# Fitting a nanobody to a mixed strand and loop surface

A protein surface that mingles greasy, polar and charged groups poses a problem of chemical matching. Burying nonpolar atoms is usually rewarding, whereas burying a polar group means stripping away its water and finding it a new partner. The site studied here, formed by strands and loops of a DUF6894 family protein from an unclassified Bradyrhizobium, was such a mixture. The binder was a 112-residue nanobody.

Target sequence, possibly a single domain: MARYFFHSKNGKVTLDEEGLELADIDAVREEAYFFGRETVWATPVSEFWAGESQSVWVTDGPNATGETILRLELSATSSP

Starting nanobody: EVQLVESGGGLVQAGGSLRLSCVASGITVKDSALAWYRQPPGNERDWVATIVDDVIKYADSVKGRFTVSRDNAKNTLYLQMNSLEPEDTATYYCWDMFNFIWGQGTLVTVSS

All structures and outcomes below came from a structure prediction model, and none was tested experimentally. Residues are numbered sequentially along each chain, without an antibody numbering scheme.

At the start, the nanobody's framework and its CDR2 loop met the target's loops, while CDR3 reached both loop and strand residues. Each mutant carried one swap and was compared with the baseline, the best design up to that point.

## T50N

T50N scored about level with the baseline. The binder's Thr50, in CDR2, had only grazed target Leu15, Asn63 and Ala64, whereas asparagine formed a hydrogen bond to the backbone of Asn63. The new bond may merely have repaid the cost of taking an amide out of water.

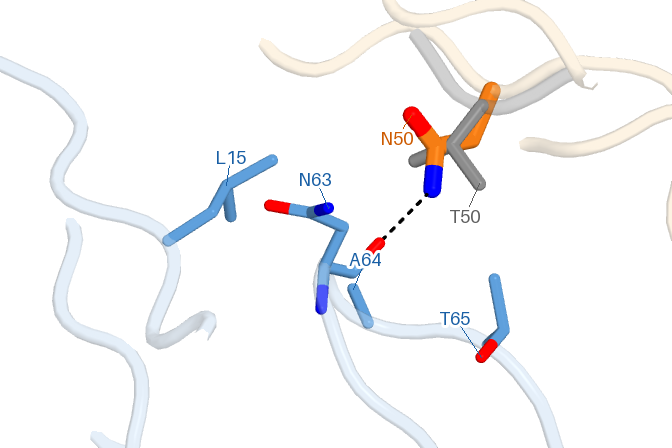
T50N is shown near target Leu15, Asn63, Ala64 and Thr65, with the old side chain gray, the new one orange and the target's residues blue. These views use one predicted model apiece and draw its polar contacts as dashes; the description keeps to bonds found in a majority of the models.

## T50G

T50G was predicted to diminish binding. Glycine removed the side chain that had lightly touched the target, and the model could no longer place the binder reliably. An empty space or a more flexible backbone might have been responsible.

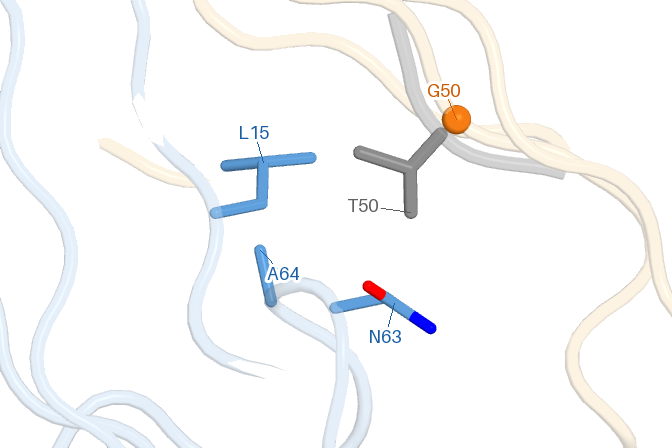
T50G is shown beside target Leu15, Asn63 and Ala64.

## T50R

The calculation strongly disfavored T50R. No dependable binding arrangement emerged, but a long, charged arginine was plausibly hard to accommodate where the small threonine had sat.

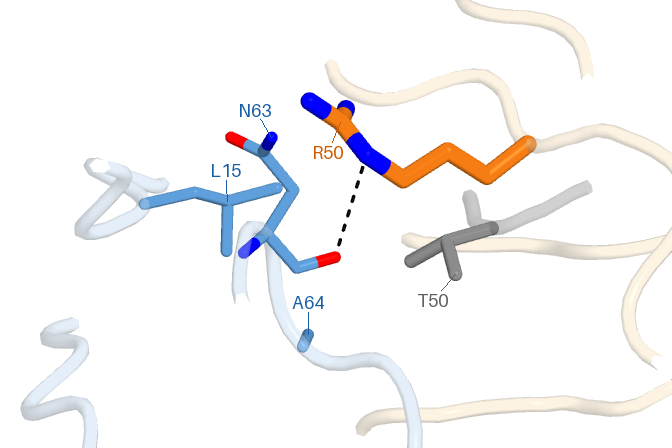
Target Leu15, Asn63 and Ala64 are drawn around T50R.

## K57D

K57D came out behind in the prediction. The binder's Lys57, in CDR2, had rested against target Asn63, while the mutant's position was uncertain. Aspartate both reverses the charge and lacks lysine's hydrocarbon stem, so either change could have mattered.

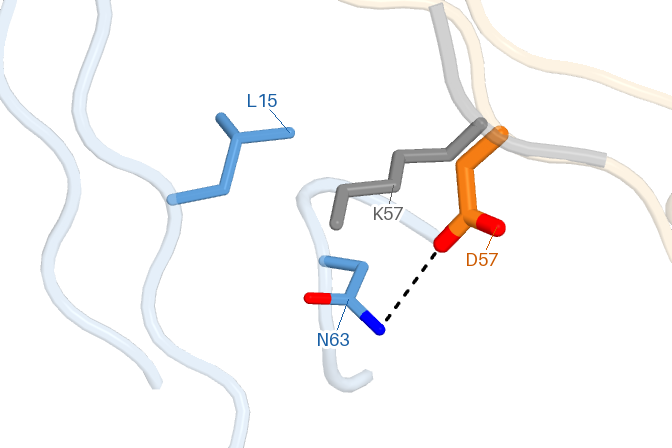
K57D appears with target Leu15 and Asn63.

## A33M

A33M scored below the baseline. The binder's Ala33, in CDR1, had just brushed target Trp57. Methionine offered more nonpolar surface but gave no trustworthy complex, perhaps for lack of room.

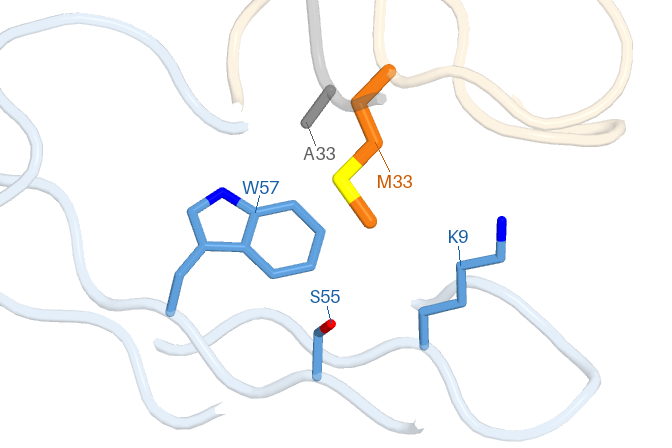
A33M is shown with target Lys9, Ser55 and Trp57.

## F98Y

F98Y was predicted to be damaging. The binder's Phe98, in CDR3, had lain against target Lys9, Ser55, Trp57 and Arg71, where an indole ring and the stems of basic side chains can offer nonpolar surface. Tyrosine added only a hydroxyl, yet the docking became uncertain, suggesting a poor fit for the extra polar group.

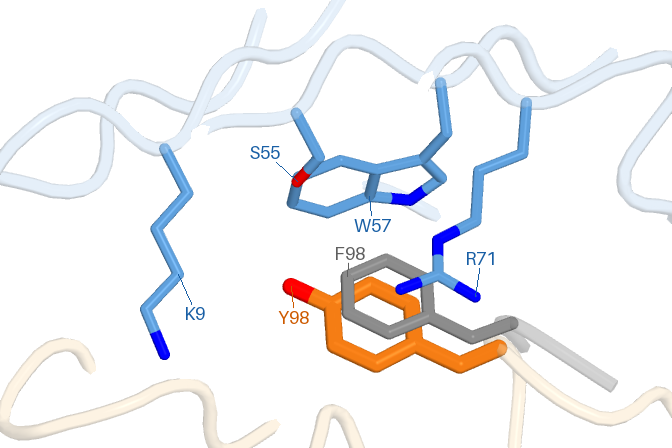
Target Lys9, Ser55, Trp57 and Arg71 surround F98Y.

## M97P

The calculation disfavored M97P. The binder's Met97, in CDR3, had touched target Ala64 and made a backbone hydrogen bond to Thr68. Proline restricts the backbone and has no amide hydrogen to donate, which may explain why no convincing complex was found.

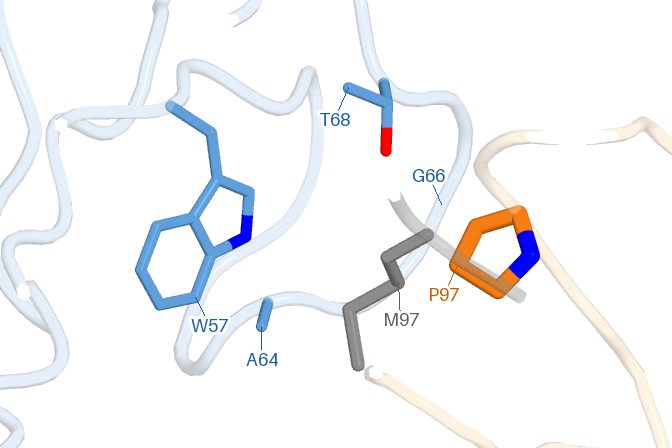
M97P is drawn with target Trp57, Ala64, Gly66 and Thr68.

## D53G

D53G was predicted to be tolerated, with little change either way. The binder's Asp53, in CDR2, had contacted target Lys9 and Val13 and formed a salt bridge with the lysine. Glycine barely reached Val13, and binder Asp31 now lay near the like charge of target Glu52. The salt bridge apparently contributed little overall, as is common when water competes for both charges. The baseline kept Asp53.

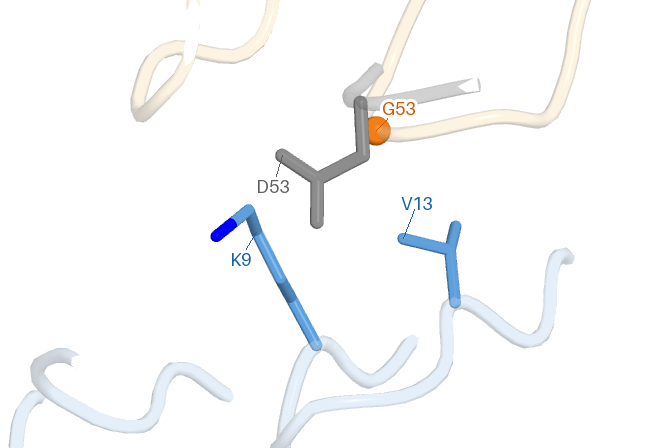
D53G is shown next to target Lys9 and Val13.

## F98M

F98M scored below the baseline. Methionine preserved the nonpolar character of the binder's Phe98, but the model did not settle on a placement. A flexible chain was presumably a poor substitute for a flat ring against target Trp57 and its neighbors.

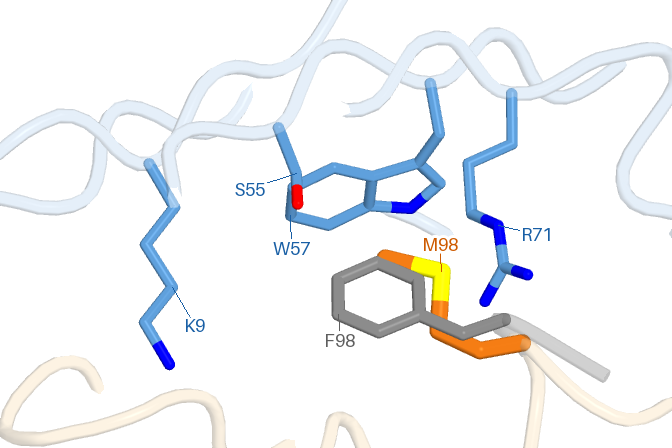
F98M appears among target Lys9, Ser55, Trp57 and Arg71.

## F98K

F98K was predicted to weaken binding. The swap traded the binder's ring for a positive charge, and the resulting complex was unreliable. Repulsion from target Lys9 and Arg71 could have contributed, along with the lost packing.

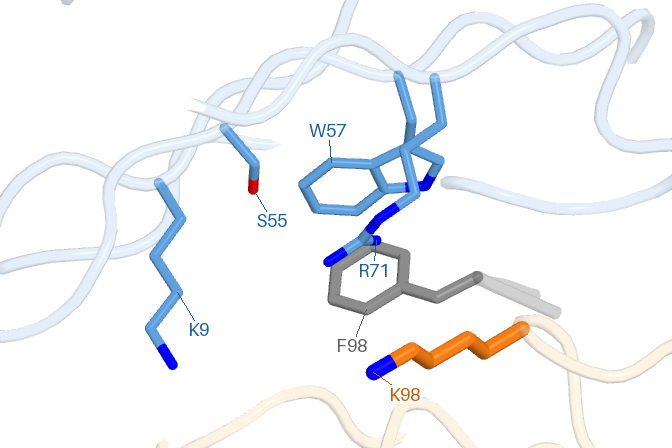
F98K is drawn with target Lys9, Ser55, Trp57 and Arg71.

## F100H

F100H came out behind in the prediction. The binder's Phe100, in CDR3, had leaned on target Thr68. Histidine's smaller, more polar ring may have suited that contact less well, although the mutant's placement was too uncertain to tell.

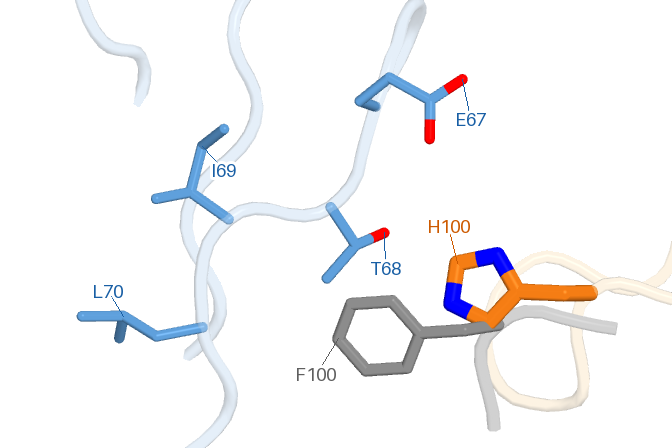
F100H is shown beside target Glu67, Thr68, Ile69 and Leu70.

## T50I

T50I was predicted to boost binding. Where the binder's threonine had made only glancing contacts, isoleucine packed against target Ala64 and Thr65. Both residues branch close to the backbone, but isoleucine is somewhat larger and wholly nonpolar. It probably filled space that glycine left empty, without asparagine's polarity or arginine's length and charge. This mutant became the baseline.

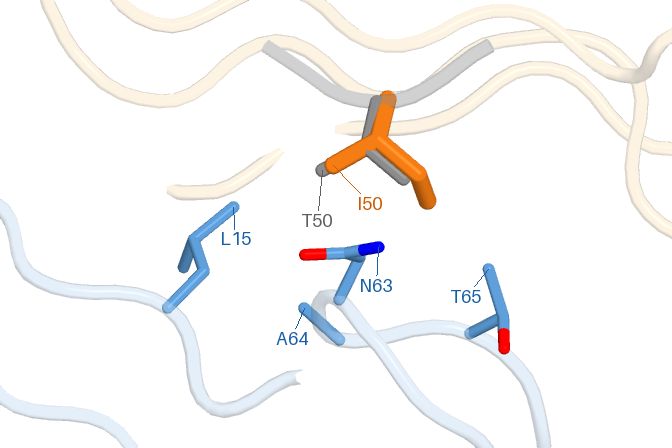
T50I appears with target Leu15, Asn63, Ala64 and Thr65.

## K30R

K30R left the prediction essentially unchanged. Neither lysine nor arginine at this CDR1 position of the binder made steady contact with the target, and the charge was conserved. The swap was not carried forward.

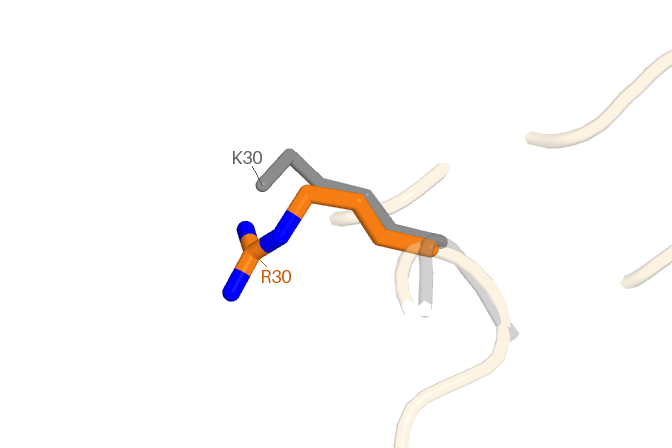
K30R is shown alone, with no target residue close enough to draw.

## F98Q

F98Q scored far below the baseline. Glutamine replaced the binder's aromatic ring with a polar amide, and no reliable complex remained. Together with the tyrosine, methionine and lysine mutants, this suggested that the patch around target Trp57 called for a side chain both flat and nonpolar.

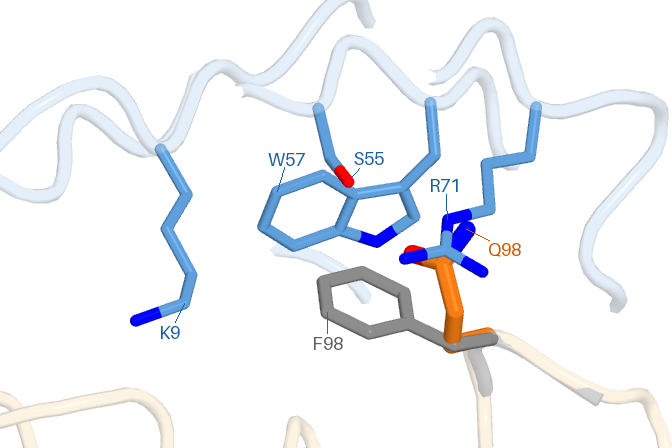
The F98Q mutant is laid onto the earlier design's pose, with target Lys9, Ser55, Trp57 and Arg71 drawn.

## K57L

The calculation favored K57L. In the baseline, the binder's Lys57 now touched target Leu15 as well as Asn63, whereas leucine kept only the Asn63 contact. The contacts alone therefore did not explain the gain. Leucine may have supplied compact hydrocarbon packing without bringing a charge to the interface, as lysine and aspartate would. The baseline became T50I/K57L.

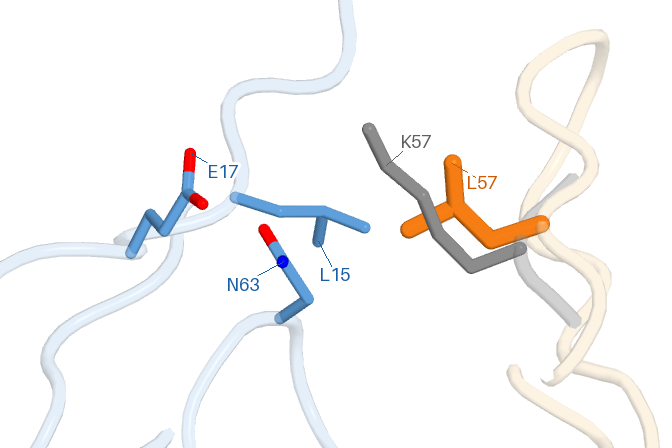
K57L is drawn near target Leu15, Glu17 and Asn63.

## L57F

L57F was predicted to be severely damaging. Phenylalanine retained leucine's contact with target Asn63 and also reached Leu15, but elsewhere binder Met97 lost the packing it had by then acquired against target Trp57. The bulky ring may have shifted the binder, gaining a local contact at the expense of the wider fit.

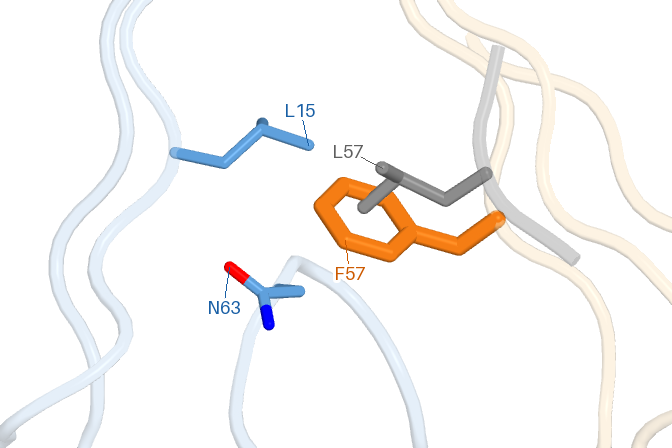
L57F appears beside target Leu15 and Asn63.

## F100M

F100M came out far ahead in the prediction. The binder's phenylalanine had contacted only target Thr68, while methionine held that contact and extended to Leu70. A flexible, nonpolar chain could plausibly follow this surface better than the rigid ring of either phenylalanine or histidine. The baseline became T50I/K57L/F100M.

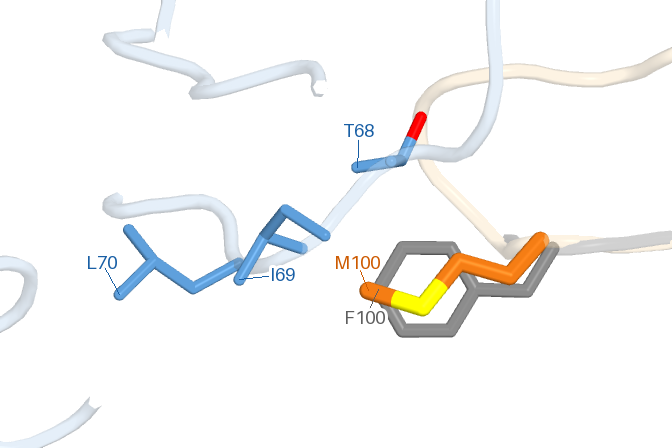
F100M is shown with target Thr68, Ile69 and Leu70.

## M97S

M97S was predicted to diminish binding. Serine kept the binder's backbone hydrogen bond to target Thr68 and added another bond to that residue, but gave up methionine's packing on Trp57 and Ala64. Binder Ala33 now rested against the tryptophan. These new contacts seemingly did not make up for the lost nonpolar side chain.

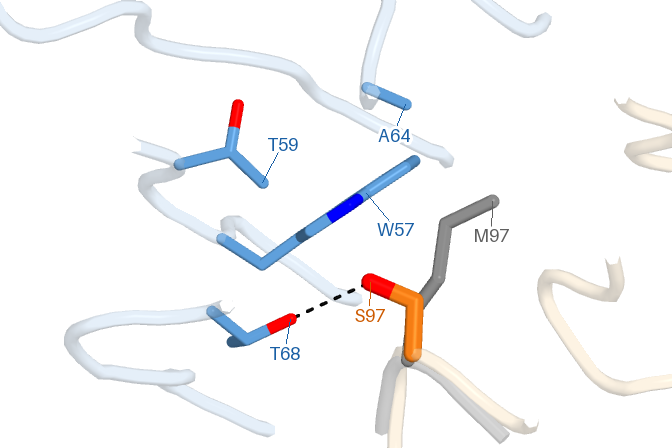
M97S is drawn among target Trp57, Thr59, Ala64 and Thr68.

## V55W

V55W scored below the baseline. The binder's Val55, in CDR2, had nestled against target Val13 and Leu15. Tryptophan still touched Val13 and hydrogen bonded to its backbone, but lost Leu15. The small branched side chain probably matched this aliphatic pair better.

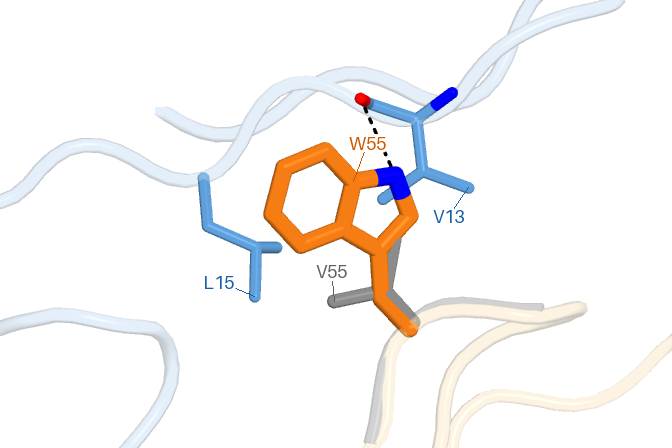
V55W appears next to target Val13 and Leu15.

## What the target wanted

The best design was T50I/K57L/F100M, which scored far above the starting nanobody and had a confidently predicted interface.

Final nanobody: EVQLVESGGGLVQAGGSLRLSCVASGITVKDSALAWYRQPPGNERDWVAIIVDDVILYADSVKGRFTVSRDNAKNTLYLQMNSLEPEDTATYYCWDMFNMIWGQGTLVTVSS

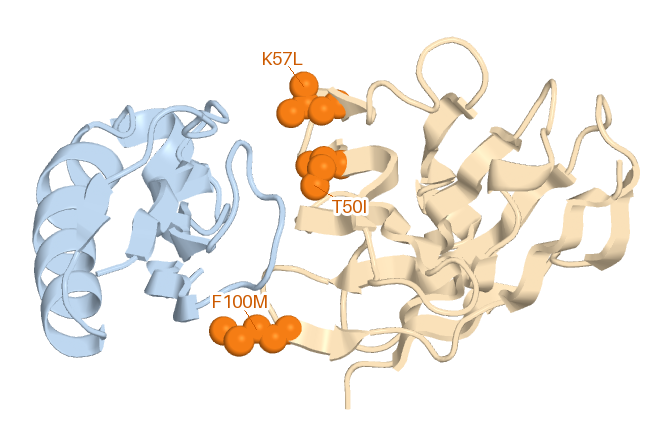
The whole final complex is shown with the target pale blue, the binder pale orange and the side chains that differ from the start as orange spheres.

The predictions favored nonpolar side chains matched in shape to each part of the site. In the binder's CDR3, that meant the flat Phe98 against target Lys9, Ser55, Trp57 and Arg71, and the flexible Met100 across Thr68 and Leu70. Binder Met97 combined packing on target Trp57 and Ala64 with a backbone hydrogen bond to Thr68.

In CDR2, the calculation preferred compact, branched residues: Ile50 on target Ala64 and Thr65, Val55 on Val13 and Leu15, and Leu57 on Asn63. Binder Val52, Trp47 and Tyr37 also contacted the target but were never varied, and the salt bridge from binder Asp53 appeared dispensable.

The predictions argued against bulky side chains at binder positions 33, 55 and 57, glycine or arginine at 50, aspartate at 57, proline or serine at 97, histidine at 100, and every tested replacement of Phe98. New hydrogen bonds never brought a predicted gain, so the calculation favored close nonpolar fit over added polar contacts.